# Reading the interface between a minibinder and a YqcC-like protein

The starting design is a helical minibinder of 91 residues that lies across its target, a YqcC-like domain-containing protein from Gammaproteobacteria.

Target sequence: MTKRTQLAGLLDDLQTELDQQGLWESMPPAPSAFDSQTPFFADTMAFTQWLQWVFIARFRAILDAQHPLPGQCDVAPMAEEALKEMDQETTQIIALLKQFDDHF

Starting binder: QLSEEEIIKILESMSDEELEELIKELIEELAKPAPGNIFNPPTKVIKLLYIAYIIIVERFKLSKKEQKEAQKAMFRGLRRFIKAVKKLKKQ

Here is the predicted structure of the unmutated complex.
């Protein structure tokens, strides 16, 4: 499988796991939530909202347009910190993000 | 500089075809490398994209299930996103 095909599969797996944990939303956060200057929009949305509406969305757009991948991606450390106290089971989300990061 | 309400009114006045073309342009801009902030895309681009998405949800009265399908169609490179949304409503 190509690197891009593997990344696309990981994005699909991330969506599936977020949905299974009740974390995949049907509607985005309020439009003003995207006015943030804080990394990961941490002041205006949950990390799992950032994953859905920013991270997964952007990488799907990059892959569909066949644009060059970013030179770096290191999201798993932030996921470990942001998700450590959630009630939901987050182990698989973090594992998928580590596999995603390993391609960069 | 336009307020969020003014932006919403402008986008609400657009035809289905105009909204589809805007969404395609915004997704292409989202895919481009952005200088400076590798974690966040340009805020104006992603904000407009989701305002347009919200307008489509309201225009077509999409259920929660249909909203999830429409999100998938929007980001998986469908050239006719609005056509895909209309197909969902016919089911």
């Amino acid at each position: 499988m190509t690197k891009r095909t593997q990344l696309a599969g990981l994005l699909d797996d991330l969506q599936t796991e977020l949905d299974q944990q009740g974390l995949w939303e049907s509607m985005p956060p309020a439009p003003s939530a995207f006015d943030s200057q804080t990394p990961f929009f941490a002041d205006t949305m949950a990390f799992t909202q950032w994953l859905q509406w920013v991270f997964i969305a952007r990488f799907r757009a990059i892959l569909d347009a066949q644009h060059p991948l970013p030179g770096q991606c290191d999201v798993a450390p932030m996921a470990e910190e942001a998700l450590k106290e959630m009630d939901q089971e987050t182990t698989q989300i973090i594992a998928l993000l580590k596999q995603f990061d390993d391609h960069f | 500089q336009l307020s969020e309400e003014e932006i919403i009114k402008i986008l609400e006045s657009m035809s289905d075809e105009e909204l589809e073309e805007l969404i395609k342009e915004l997704i292409e801009e989202l895919a481009k490398p952005a200088p400076g902030n590798i974690f966040n895309p340009p805020t104006k681009v992603i904000k407009l994209l989701y305002i347009a998405y919200i307008i489509i949800v309201e225009r077509f009265k999409l259920s929660k299930k249909e909203q999830k399908e429409a999100q998938k169609a929007m980001f998986r490179g469908l050239r006719r996103f609005i056509k895909a949304v209309k197909k969902l409503k016919k089911q």

Binder helix 2 rests on target Arg58, Ala61 and His67, and the following loop reaches target Phe40 and Trp50. Helix 3 covers target Pro28, Pro31 and Phe34, while helix 4 runs past target Ser26 and Trp53. Every structure and outcome here comes from computation, and none has been checked by experiment.

All changes are to the binder. Each variant is made from the running best and compared with it.

## Ile27Arg + Lys72Asp

Q: Ile27 in helix 2 rests on target Ala61, and Lys72 in helix 4 has no lasting contact. Evaluate Ile27Arg + Lys72Asp: better binder, worse, or equivalent?

A: A better binder, by prediction, and the new running best. Arg27 keeps the Ala61 contact and adds a salt bridge to target Asp64, while Asp72 hydrogen-bonds to target Gln15. Either new polar pairing could explain the gain.

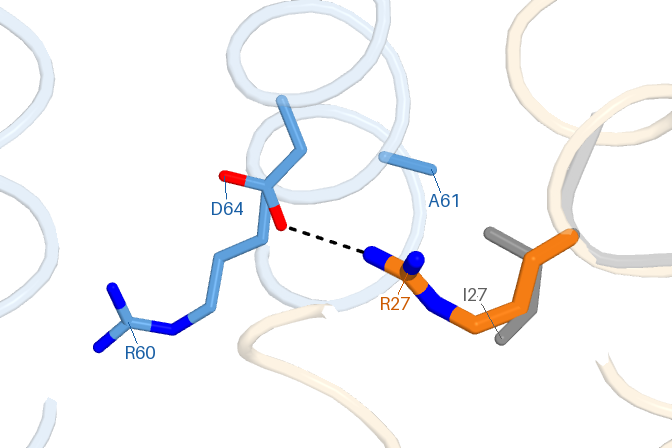
Ile27Arg beside target Arg60, Ala61 and Asp64, with the old side chain gray, the new one orange and target residues blue. In every panel, a dashed line is a polar contact in that particular model; the text counts only contacts that most of the models share.

## Glu28Asp

Q: Glu28 in helix 2 grazes target Ala65 and His67. Imagine a version differing only by Glu28Asp: how would its affinity compare?

A: Predicted affinity is comparable, so the running best stays. Asp28 hydrogen-bonds to His67, but binder Ala31 loses its backbone bond to that residue, perhaps an even trade.

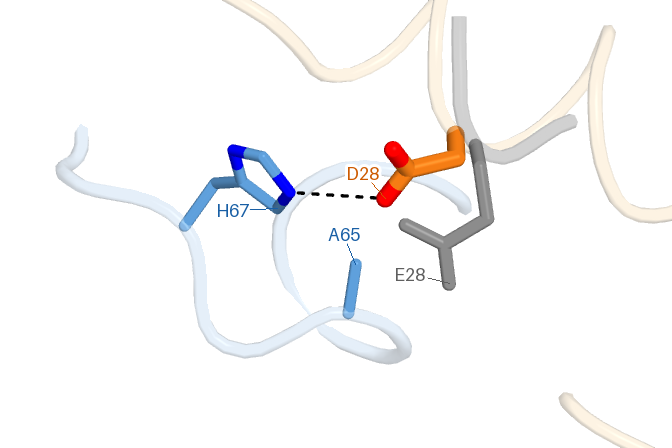
Glu28Asp with target Ala65 and His67.

## Leu30Lys + Lys68Arg

Q: Leu30 in helix 2 lies against target Arg58 and bonds to it through the backbone. Lys68 in helix 4 pairs with target Asp19 and touches Trp24 and Ser26. What is the expected effect of Leu30Lys + Lys68Arg?

A: It is expected to diminish binding greatly. Arg68 keeps the salt bridge, but Lys30 leaves Arg58 for target Ala57 and Ala61. A positive charge near Arg58 may be unwelcome, though neither change is isolated.

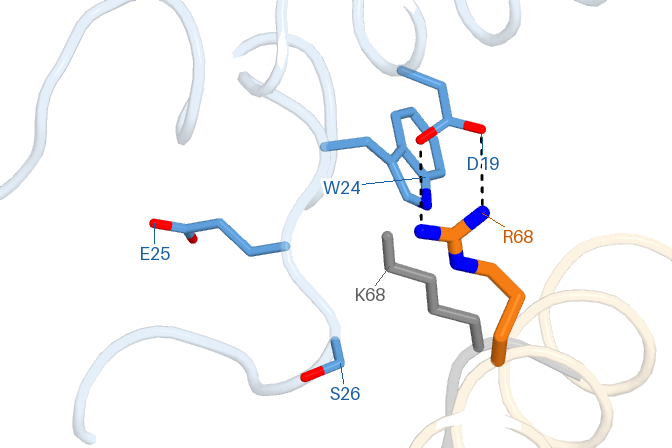
Lys68Arg with target Asp19, Trp24 and Ser26.

## Asn40Asp

Q: In the running best, loop residue Asn40 only brushes target Thr38 through Phe41. Does Asn40Asp make a better, worse or equivalent binder?

A: Equivalent in the model, and it is not kept. Asp40 comes just within reach of target Arg58, apparently without a useful charge pairing.

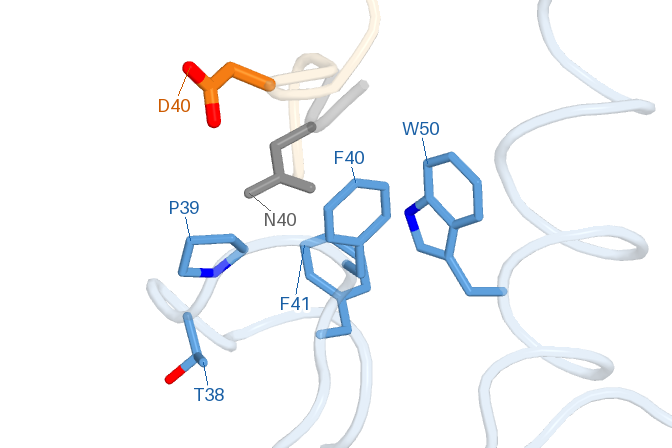
Asn40Asp with target Thr38, Pro39, Phe40 and Phe41.

## Leu30Glu

Q: Return to Leu30, set against target Arg58. How would affinity compare with Leu30Glu alone?

A: Computed affinity is roughly unchanged, and leucine stays. Glu30 preserves both the backbone bond and the packing but forms no salt bridge. Its carbon stem probably stands in for leucine.

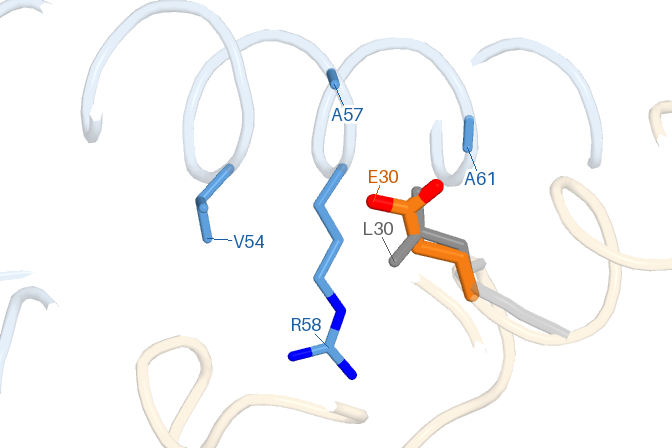
Leu30Glu with target Val54, Ala57, Arg58 and Ala61.

## Ile46Leu + Lys64Pro

Q: Ile46 in helix 3 nestles against target Phe34 and Val54, and Lys64 in helix 4 skims target Ser26. Briefly, what should Ile46Leu + Lys64Pro do to binding?

A: Little effect is expected, and neither is kept. Leu46 holds the same partners and adds target Phe41, while Pro64 remains marginal. The hydrophobic patch seems to accept either isomer.

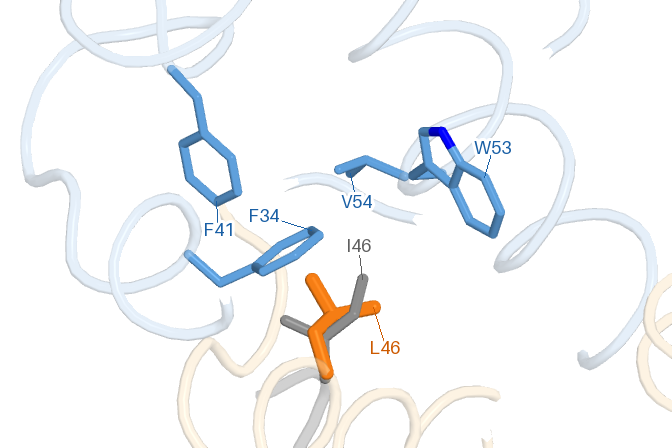
Ile46Leu with target Phe34, Phe41 and Val54.

## Lys68Val

Q: Lys68 still forms its salt bridge with target Asp19 and leans on Trp24 and Ser26. Evaluate Lys68Val: better, worse, or equivalent?

A: A better binder is predicted, and Val68 joins the running best. It touches only Ser26, so the contacts do not explain the gain. Exposed salt bridges often contribute little, because water competes for both charges.

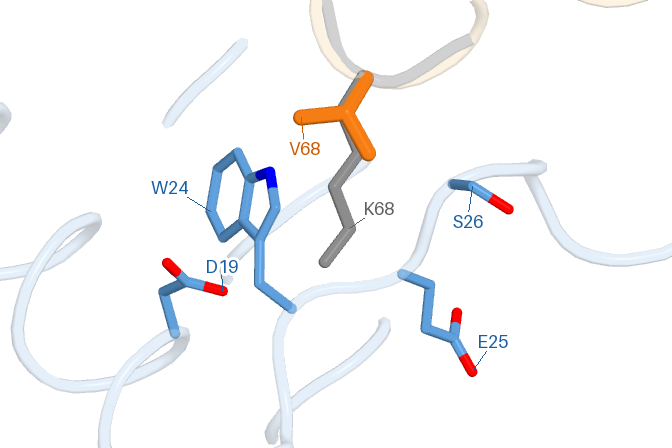
Lys68Val with target Asp19, Trp24 and Ser26.

## Leu62Met

Q: Leu62 sits in a loop with no persistent target contact. Imagine Leu62Met: where does affinity go?

A: Predicted affinity is lower, so leucine stays. Met62 makes no steady contact either, yet binder Gln71 loses hydrogen bonds to target Trp24 and Ser26. The effect is presumably indirect, perhaps through the seating of helix 4.

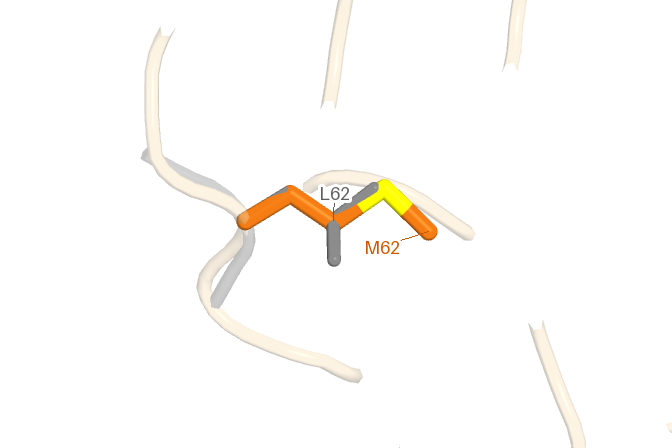
Leu62Met, with no target residue near enough to draw.

## Lys47Tyr + Lys64Phe

Q: Lys47 in helix 3 touches target Pro31 and forms a salt bridge with Asp35, while Lys64 skims target Ser26. What effect do you expect from Lys47Tyr + Lys64Phe?

A: Binding is expected to weaken sharply. Tyr47 keeps Pro31 but loses Asp35, and Phe64 settles against Ser26. The missing charge pair is a plausible cause, although the added bulk at 64 could contribute.

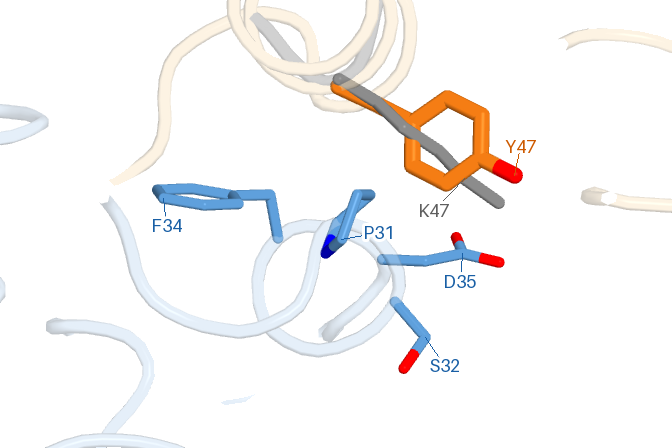
Lys47Tyr with target Pro31, Phe34 and Asp35.

## Arg76Leu

Q: Arg76 in helix 4 pairs with target Asp12 but also lies against the like-charged target Arg60. Is Arg76Leu better, worse, or equivalent?

A: A worse binder, as modelled. Leu76 loses both partners and hardly reaches target Asp64. The salt bridge and packing apparently outweigh any repulsion.

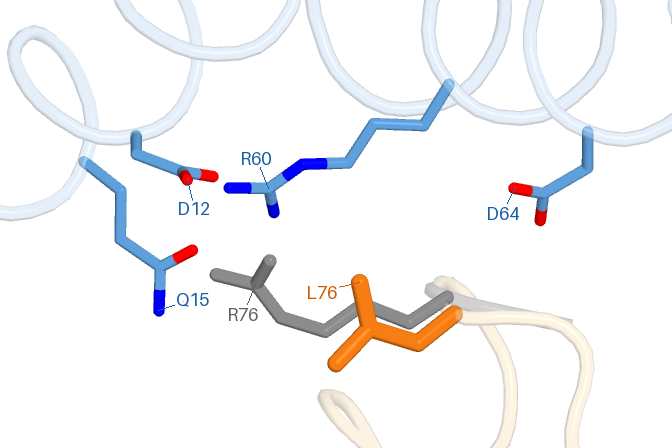
Arg76Leu with target Asp12, Arg60 and Asp64.

## Asn40Met + Tyr50Arg

Q: Asn40 now hydrogen-bonds to the backbone of target Thr38 and Phe40. Tyr50 in helix 3 sits among target Pro28, Phe34 and Trp53. How would affinity compare after Asn40Met + Tyr50Arg?

A: Predicted affinity is far lower. Met40 touches target Gln37 through Pro39 but loses the hydrogen bonds. Arg50 keeps tyrosine's partners while bringing charge into a nonpolar patch. Either could be costly.

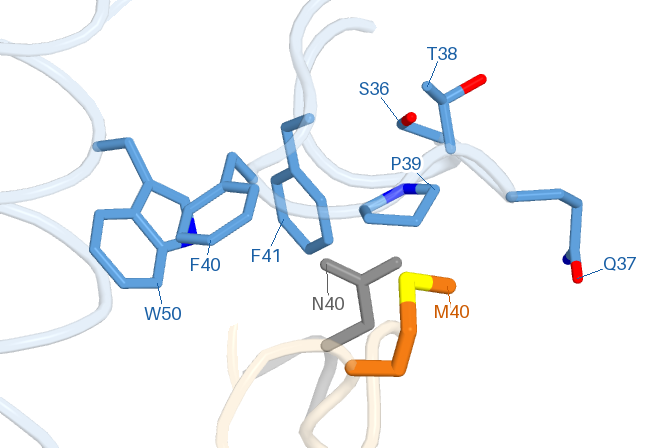
Asn40Met with target Gln37, Thr38, Pro39 and Phe40.

## Glu4Val + Arg27Gln

Q: Glu4 in helix 1 is near the like-charged target Asp35, and Arg27 engages target Ala61 and Asp64. In short, what is expected of Glu4Val + Arg27Gln?

A: It is expected to diminish binding. Val4 removes the repulsion and meets target Pro31, but Gln27 loses the salt bridge and scarcely touches Ala61. This fits a useful role for Arg27 without proving one.

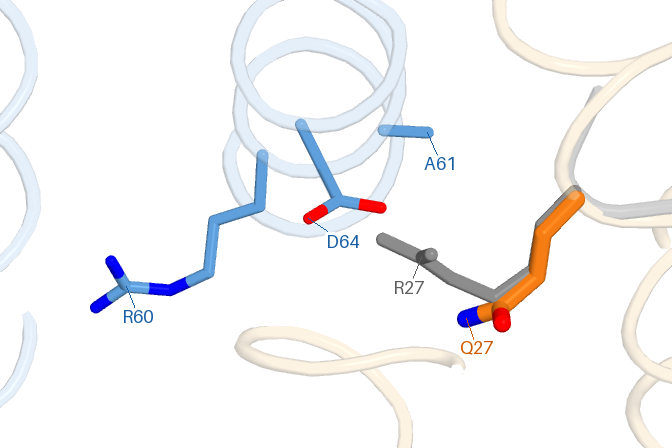
Arg27Gln with target Arg60, Ala61 and Asp64.

## Leu30Asp + Ile46Glu

Q: Leu30 rests on target Arg58, and Ile46 on target Phe34 and Val54. Evaluate Leu30Asp + Ile46Glu: better, worse, or equivalent?

A: A much worse binder is predicted, and the pose shifts. Asp30 loses steady contact, Glu46 abandons its hydrophobic partners for a salt bridge with Arg58, and binder Arg27 disengages. Since Glu30 is tolerated, aspartate's shortness or the charge at 46 is a likelier culprit than acidity at 30.

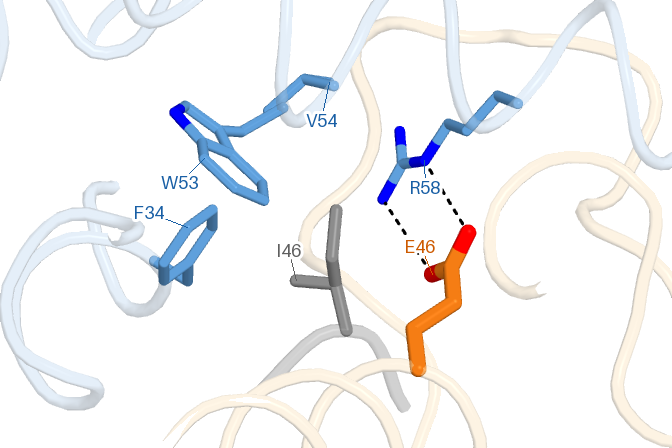
Ile46Glu with target Phe34, Val54 and Arg58.

## Thr43Gly + Gln71Val

Q: Thr43 in helix 3 touches target Phe34 and Phe41. Gln71 in helix 4 rests on target Trp53 and hydrogen-bonds to Trp24, Gln52 and the backbone of Glu25 and Ser26. Imagine Thr43Gly + Gln71Val: how does affinity compare?

A: Predicted affinity is higher, and both changes enter the running best. Gly43 only grazes Phe34, and Val71 keeps just Trp53. However, binder Phe75 gains contacts with target Trp24, Gln52 and Ile56. The smaller valine may let that ring settle in, though the credit cannot be divided between the changes.

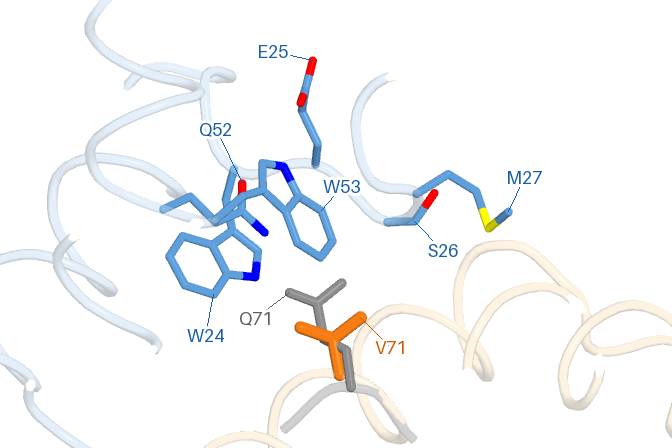
Gln71Val with target Trp24, Glu25, Ser26, Gln52 and Trp53.

## Pro33Gln + Gly77Ala

Q: Two loop residues make glancing contacts, Pro33 with target Arg58 and His67, and Gly77 with target Asp64. What is the expected effect of Pro33Gln + Gly77Ala?

A: A large loss of binding is expected. Gln33 gains a backbone bond to Arg58 as binder Lys32 loses one, and Ala77 meets Asp64. These contacts explain little. Proline and glycine have unusual backbone preferences, so loop shape may suffer.

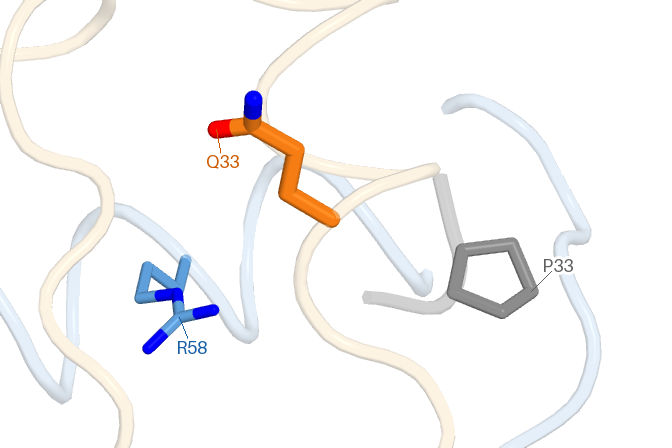
Pro33Gln near target Arg58, with the old binder laid onto the new pose.

## Glu4Asp + Ala31Val

Q: Glu4 remains near target Asp35, and Ala31 in helix 2 fits against target Ala61, Ile62 and His67. Is Glu4Asp + Ala31Val better, worse, or equivalent?

A: Far worse, by prediction. Both new residues keep the old neighbors, but binder Glu28 and Lys32 lose contact with His67. Valine's branching may crowd a snug site, although Asp4 cannot be excluded.

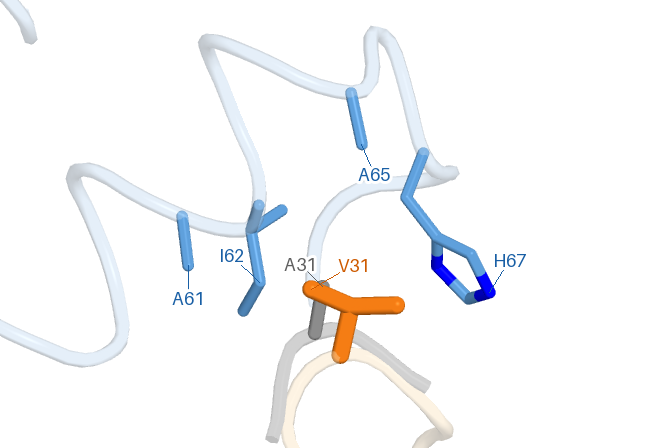
Ala31Val with target Ala61, Ile62 and His67.

## Phe39Trp

Q: Loop residue Phe39 touches target Phe40, Trp50, Cys73 and Val75, with a backbone bond to Trp50. How would affinity compare with Phe39Trp?

A: Computed affinity is comparable, and phenylalanine stays. Trp39 retains only Phe40, so the contacts do not explain why it fares as well.

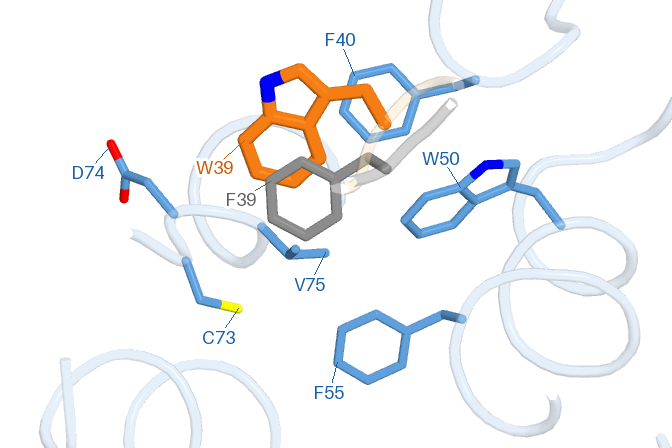
Phe39Trp with target Phe40, Trp50, Cys73 and Val75.

## The overall best design

The best design carries Ile27Arg + Thr43Gly + Lys68Val + Gln71Val + Lys72Asp. It is predicted to bind far better than the start, with a confidently modelled interface.

Final binder: QLSEEEIIKILESMSDEELEELIKELREELAKPAPGNIFNPPGKVIKLLYIAYIIIVERFKLSKKEQVEAVDAMFRGLRRFIKAVKKLKKQ

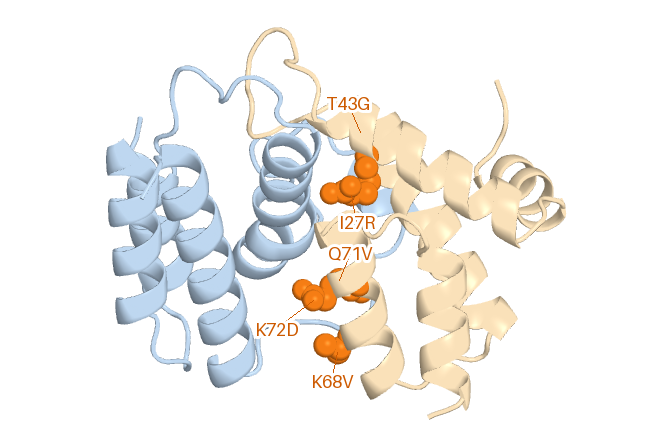
The final complex, target pale blue and binder pale orange, with side chains that differ from the start as orange spheres.

## What this target wants

The predictions favor hydrophobic packing at the center: isoleucine or leucine at binder position 46, Tyr50 among target Pro28, Phe34 and Trp53, and Phe75 against target Trp24 and Trp53. Compact valines suit binder positions 68 and 71, the latter alongside Gly43, even at the cost of polar contacts. Position 39 accepts phenylalanine or tryptophan.

Around this, they favor keeping binder Arg27, Lys47 and Arg76 opposite target Asp64, Asp35 and Asp12, with binder Asp72 near target Gln15. Of those salt bridges, only that of Arg76 is probed alone. Position 30 takes leucine or glutamate against target Arg58, and position 40 takes asparagine or aspartate.

The predictions disfavor methionine at binder position 62. Less certainly, because these changes come in pairs, they argue against charge at 46 or 50, lysine or aspartate at 30, extra bulk at Ala31, and replacing Pro33 or Gly77.